# Mutations of a minibinder against a Micrococcales DUF4192 family protein

Target, a DUF4192 family protein from Micrococcales: MTFEDLPDTWAAQPLEDPGLAADVVDLLVGHADRLDGCLCLLLLDHDLRLVQPLMVAEVGPERDPWGAREGLLAVLAPLDIGGVLGARGRDGSVLLTDTDRQWHEMLLDVCRHAEVPLLGAYLATPGTVRAFPPPLGAFGDVAS

Starting binder: NRRRRLLLAFLRANREANIRIAEQIAERLAELAEEEEEEAEIEEEYDGEIRRISVTFGGFGIVLIPYHPHYDDDDEQ

All structures and changes in binding described here are computational predictions, unconfirmed by measurement.

## The first helix and the third strand

The R3M and Q24Y mutations together are predicted to compromise affinity severely. The binder's Arg3 lies against target Phe3 and Leu27 and hydrogen-bonds to the Leu27 backbone, whereas Met3 reaches only Phe3 and Glu4. Further along the helix, Tyr24 keeps the contact with target Leu79 and adds a backbone bond to Val75. The pose shifts, however, and the binder's Leu6 leaves target Leu6 and Trp10, suggesting that the start of the helix is unseated. The starting design remains the parent.

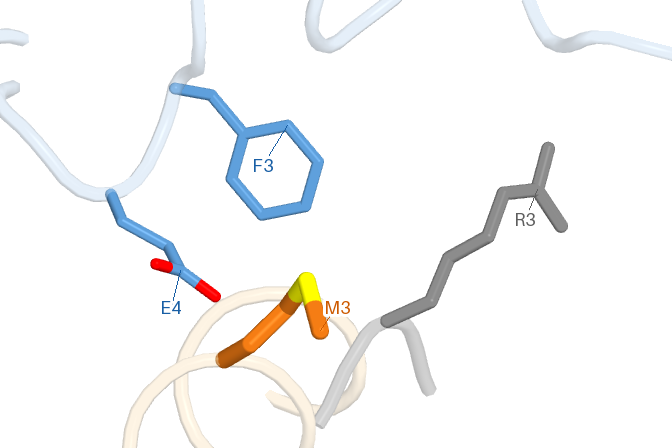
R3M near target Phe3 and Glu4, with the old binder overlaid on the new pose, the old side chain gray, the new one orange and target residues blue. Only one of the repeated predictions is pictured each time, with dashes for its possible hydrogen bonds; the text counts only contacts that most of the models share.

Compared with the parent, R3W with V63M produces about equivalent predicted binding and is not retained. Trp3 preserves the packing of Arg3 and its bond to the target Leu27 backbone, so a positive charge seems dispensable here. In the third strand, Met63 keeps the backbone pairing with target Met55 and adds side-chain contact, while the binder's Gly61 loses its bond to target Ala57.

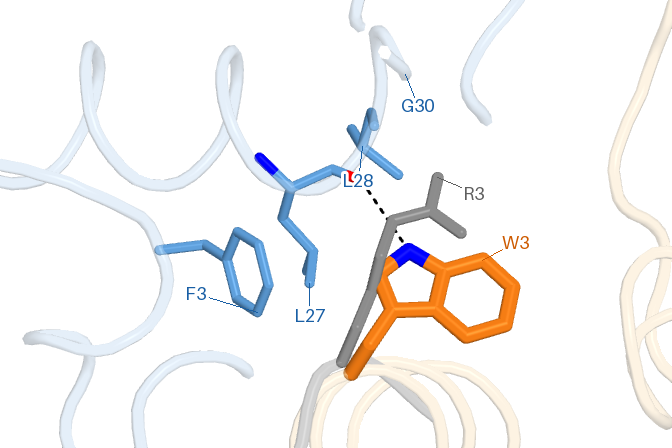
R3W with target Phe3, Leu27, Leu28 and Gly30.

G61K and I62Y leave the design a stronger predicted binder, and this variant becomes the parent. Lys61 keeps glycine's backbone pairing with target Ala57 and adds a side chain that lies along Ala57 and Glu58, forming a salt bridge with the latter. Tyr62 extends isoleucine's contact with target Leu54 to Val56. Either change could reinforce the pairing of the binder and target strands.

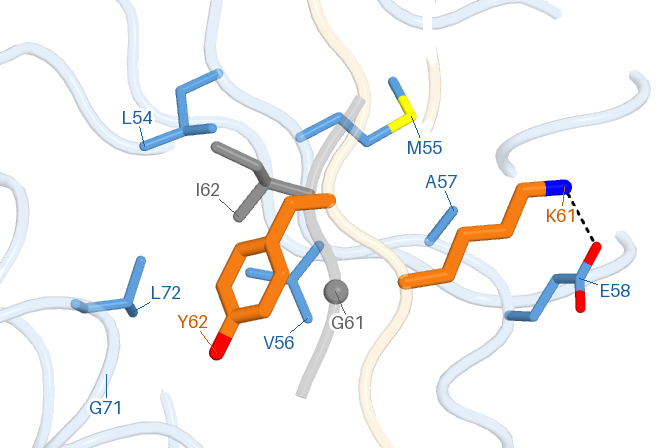
G61K and I62Y beside target Leu54 to Glu58, Gly71 and Leu72.

## The middle of the helix and the neighboring strand

Carrying A13R and Y71P, the binder is expected to bind less readily, and the parent stands. Ala13 only grazes target Ala11; Arg13 rests on Ala11 and Ala12 but approaches the like-charged Arg49. Binder position 71, in a loop, makes no lasting contact as either residue. Elsewhere, the binder's Arg52 loses its salt bridge to target Asp33 and its Glu36 nears target Glu70. Charge repulsion or an indirect effect of the proline could be responsible.

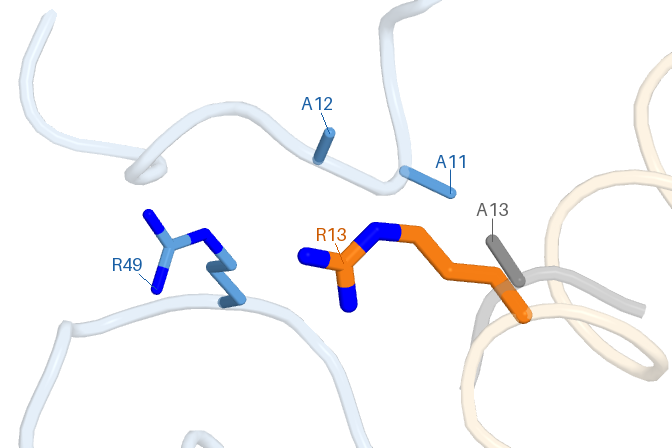
A13R with target Ala11, Ala12 and Arg49.

The A22P and L64I variant is a predicted regression and is set aside. Pro22 touches target Gln52 more than alanine does, but proline lacks the amide hydrogen that a helix needs, and the binder's Asn14 and Asn18 lose their bonds to the target backbone. In the strand, Leu64 sits against target Gln52 and Leu54, which the β-branched Ile64 scarcely reaches. Both helix distortion and poorer packing are plausible causes.

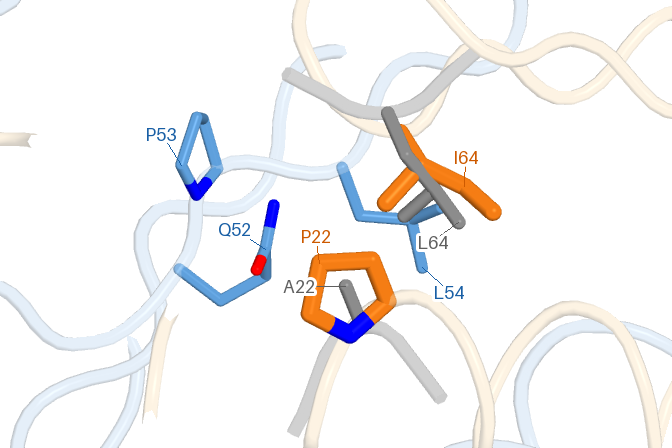
L64I and A22P with target Gln52, Pro53 and Leu54.

The L32Q and Y62I mutations largely spare predicted affinity, and the parent is unchanged. Gln32 meets target Ala74 as leucine does, and Ile62 here covers target Leu54 and Val56 as tyrosine does. An aromatic ring thus seems unnecessary at position 62, which hints that Lys61 contributes to the earlier gain.

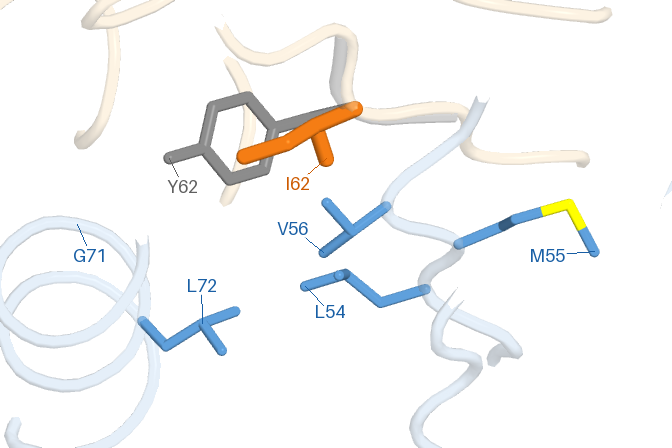
Y62I with target Leu54, Met55, Val56, Gly71 and Leu72.

N14A with R28A produces much the same computed binding as the parent, which is kept. Asn14 bonds to the target backbone at Ala11 and Leu50, while Arg28 bonds to the Ala74 backbone and lies over Ala74 and Val75. The alanines give up nearly all of this. These polar contacts may add little, perhaps because water satisfies the same groups in the unbound proteins.

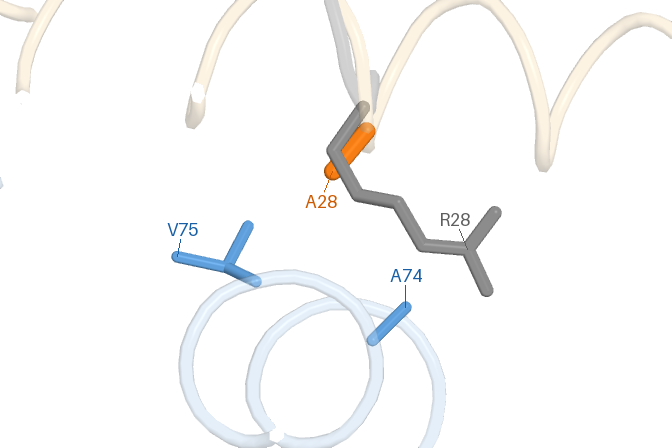
R28A beside target Ala74 and Val75.

K61G and L64Y leave a far weaker predicted binder, and neither is kept. Gly61 loses the salt bridge to target Glu58 and the backbone pairing with Ala57. Tyr64 abandons leucine's place on target Gln52 and Leu54 and pairs with Met55 instead. The starting design pairs with Ala57 despite having Gly61, so the bulky tyrosine may be pushing the strand out of register.

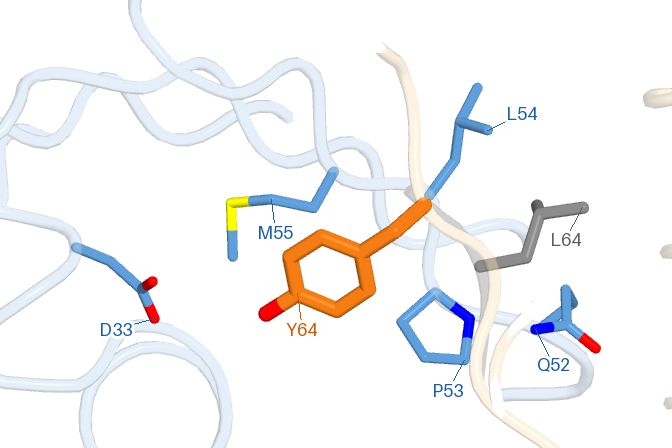
L64Y with target Asp33 and Gln52 to Met55.

## Helix contacts around target Trp10 and Glu70

With F10N and N18Q, the binder is modelled to engage the target less readily, so the parent stays. Phe10 fills a hydrophobic patch formed by target Trp10, Leu50, Val51 and Pro53, whereas the small, polar Asn10 touches only Trp10 and Ala11. Gln18 brushes target Val51 without reproducing asparagine's bond to its backbone. Uncovering the patch is a likely cost, although the two effects are not separated.

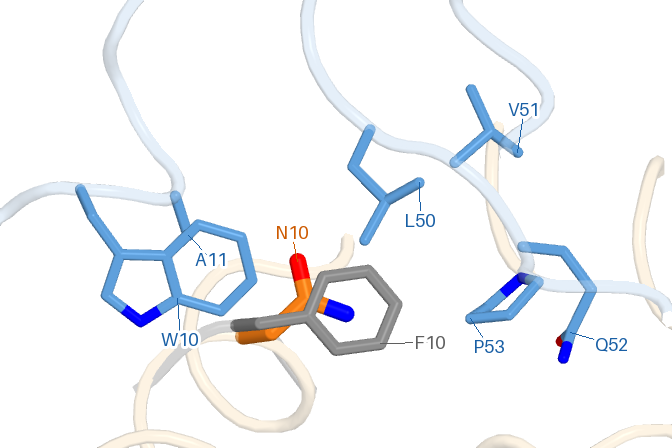
F10N with target Trp10, Ala11 and Leu50 to Pro53.

The A13R and E36R variant is a predicted improvement and becomes the parent. Arg13 again gains packing on target Ala11 and Ala12, close to Arg49. At the far end of the helix, Glu36 has no persistent partner, but Arg36 forms a salt bridge with target Glu70. Since A13R also appears in a variant predicted to be weaker, this charge pairing is the more plausible explanation, though neither mutation is tested alone.

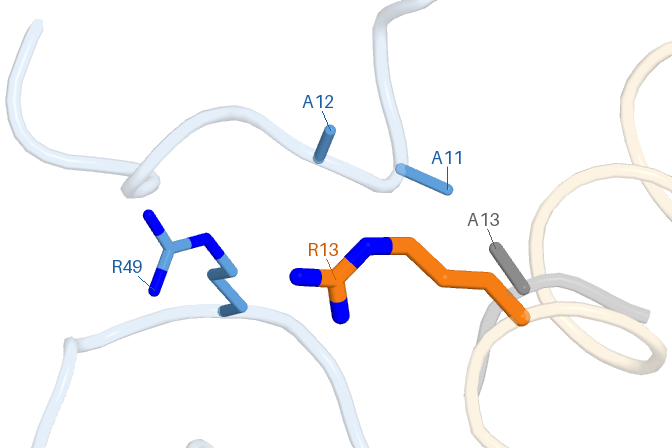
A13R beside target Ala11, Ala12 and Arg49.

The R5L and F10T mutations are predicted to compromise affinity and are dropped. Leu5 cannot replace the salt bridge from Arg5 to target Asp8. Of the patch that Phe10 covers, Thr10 retains only target Leu50. The binder's Arg2 also loses its bonds to the target backbone, consistent with a looser hold at the start of the helix.

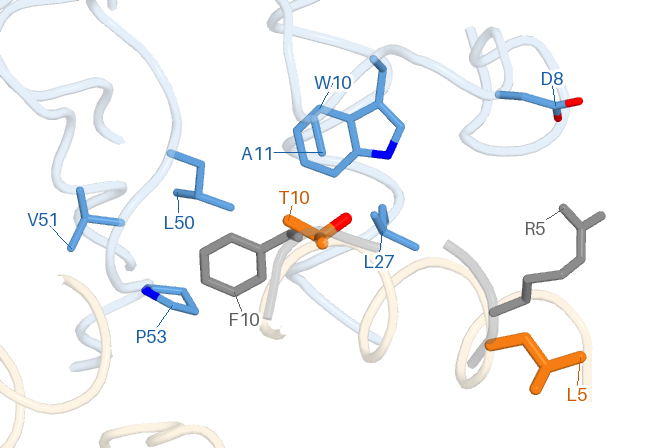
F10T and R5L with target Asp8, Trp10, Ala11, Leu27, Leu50, Val51 and Pro53.

## The end of the third strand and the adjoining helix face

Relative to the parent, L7I with I65L produces looser predicted binding and is not adopted. In the helix, Ile7 contacts target Leu27, which Leu7 only skims. Just past the strand, Leu65 preserves isoleucine's backbone bond to target Gln52 and its contact with Pro53. The binder's Ile21 and Ala22 lose some packing, but the mutated residues' own contacts do not explain the decline.

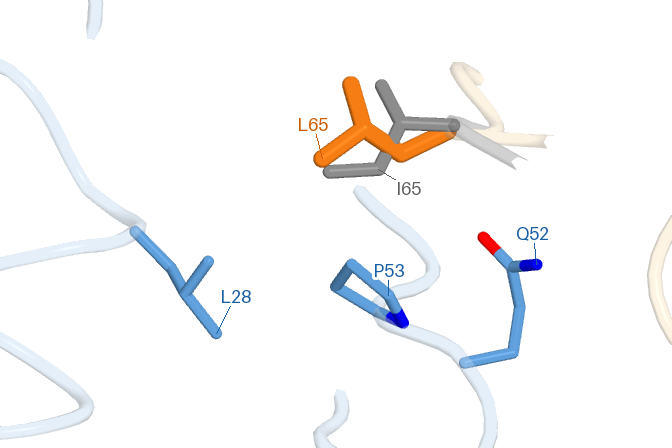
I65L with target Leu28, Gln52 and Pro53.

V55I and I65L leave the design a weaker predicted binder, and the parent is retained. Binder position 55, in the second strand, makes no sustained target contact as either residue, and Leu65 again keeps the contacts of Ile65. The repeated decline casts suspicion on I65L, perhaps through a local preference for β-branching.

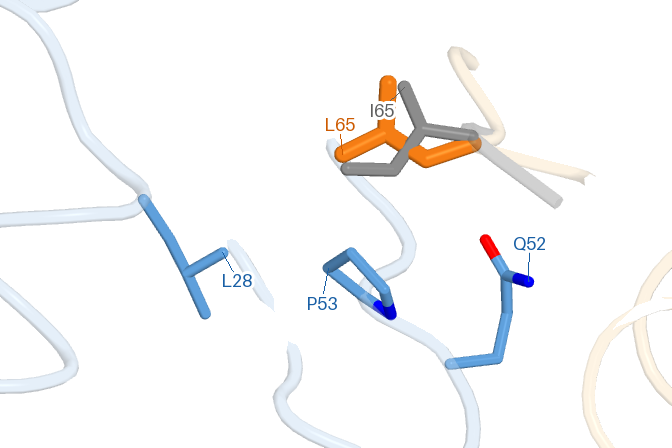
I65L beside target Leu28, Gln52 and Pro53.

Bearing R3D and L64M, the binder is expected to bind less readily, and the variant is discarded. The short, acidic Asp3 still touches target Phe3 but loses arginine's packing and backbone bond at Leu27. The flexible Met64 preserves leucine's contacts with target Gln52 and Leu54, so position 3 is the more visible source of the loss.

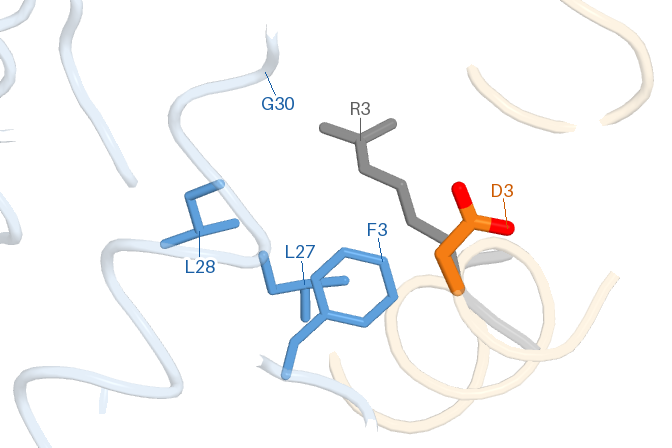
R3D with target Phe3, Leu27, Leu28 and Gly30.

## Packing around target Leu54

The R36Y and Y62K variant is a large predicted regression and is not carried forward. Tyr36 hardly meets target Glu70, and the salt bridge is gone. In the parent, Tyr62 nestles among target Leu54, Val56 and Leu72; Lys62 leaves this cluster and makes a backbone bond with Ala57. Burying a charge among these side chains would be costly, which may explain the rearrangement.

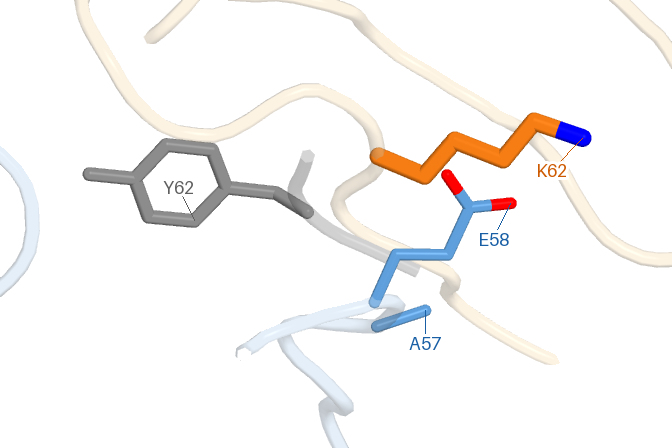
Y62K near target Ala57 and Glu58, with the old binder overlaid on the new pose.

The I25L and L64S mutations are computed to compromise affinity, leaving the parent in place. In the helix, Leu25 keeps isoleucine's contacts with target Leu54 and Val75 but trades Leu79 for Leu43. Ser64 touches target Gln52 yet no longer reaches Leu54, probably leaving that hydrophobic side chain less well covered.

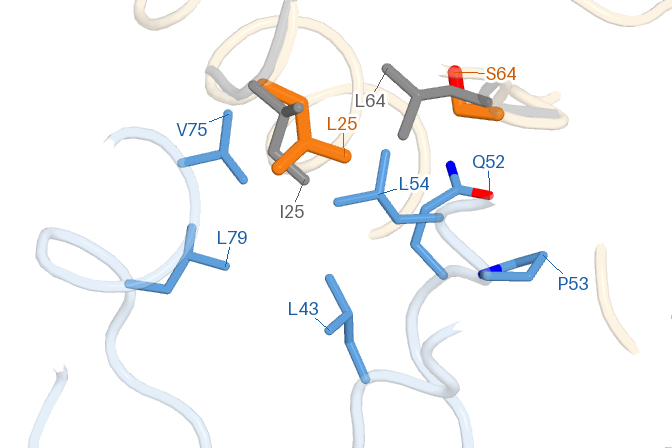
I25L and L64S with target Leu43, Gln52, Pro53, Leu54, Val75 and Leu79.

## Contacts near the target's N-terminus

R3I with I65L produces looser predicted binding than the parent, which is kept. Ile3 lies against target Phe3 and Leu27 but cannot donate arginine's hydrogen bond to the Leu27 backbone. Leu65 once more retains its contacts with target Gln52 and Pro53. The missing bond may matter, but I65L accompanies declines without it being lost, so the cause is uncertain.

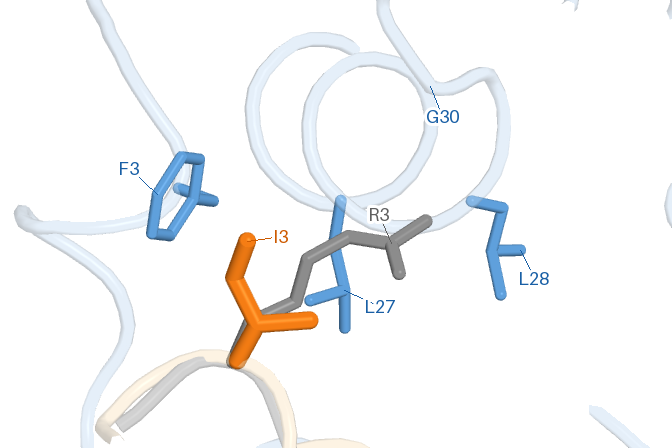
R3I with target Phe3, Leu27, Leu28 and Gly30.

F10L and E37G leave an about equally good predicted binder and are not adopted. Leu10 keeps phenylalanine's contacts with target Trp10 and Leu50 while giving up Val51 and Pro53. Binder position 37, in a loop, has no stable target partner before or after. Comparison with Asn10 and Thr10 suggests that a sizeable nonpolar side chain spanning Trp10 and Leu50 suffices.

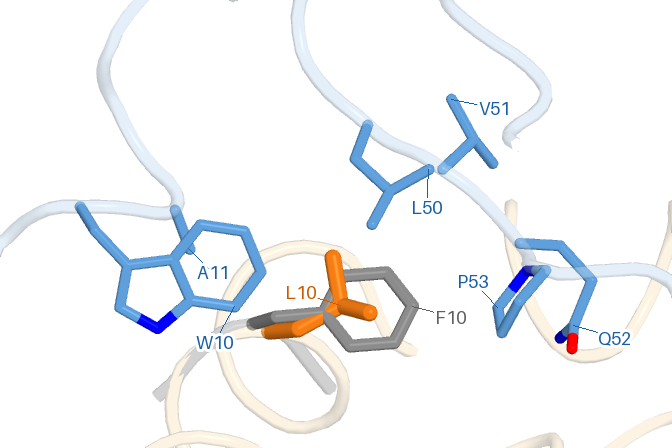
F10L with target Trp10, Ala11 and Leu50 to Pro53.

## The interface as a whole

The best design carries A13R, E36R, G61K and I62Y. It is predicted to bind better than the starting design, with a confidently modelled interface.

Final binder: NRRRRLLLAFLRRNREANIRIAEQIAERLAELAEEREEEAEIEEEYDGEIRRISVTFGGFKYVLIPYHPHYDDDDEQ

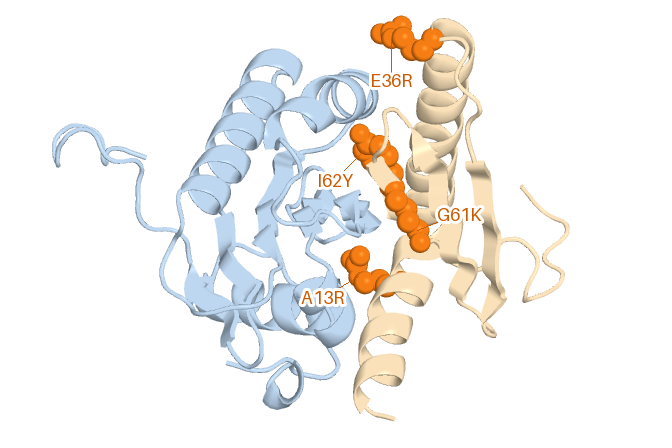
The final complex, with the target pale blue, the binder pale orange and side chains that differ from the start shown as orange spheres.

The predictions favor a binder that pairs a strand with target Met55 to Ala57 and lays a long helix across the neighboring hydrophobic surface. Because the mutations come in pairs, individual preferences are inferences. In the strand, they favor Tyr or Ile at binder position 62 and Leu at 64, both covering target Leu54, followed by Ile at 65. In the helix, they favor Phe or Leu at 10 against target Trp10 and Leu50, and Arg or Trp at 3, where the side chain can both pack and donate a hydrogen bond at target Leu27. Binder Leu6 and Ile25 supply further hydrophobic packing.

At the edges, the predictions favor basic residues facing target acids, notably Lys61 at Glu58 and Arg36 at Glu70. The side-chain bonds of the binder's Asn14 and Arg28 appear expendable. The changes to avoid are small polar residues at 10 or 64, tyrosine at 64, lysine at 62, leucine at 65, proline within the helix, and side chains at 3 that forfeit the bond to the target backbone.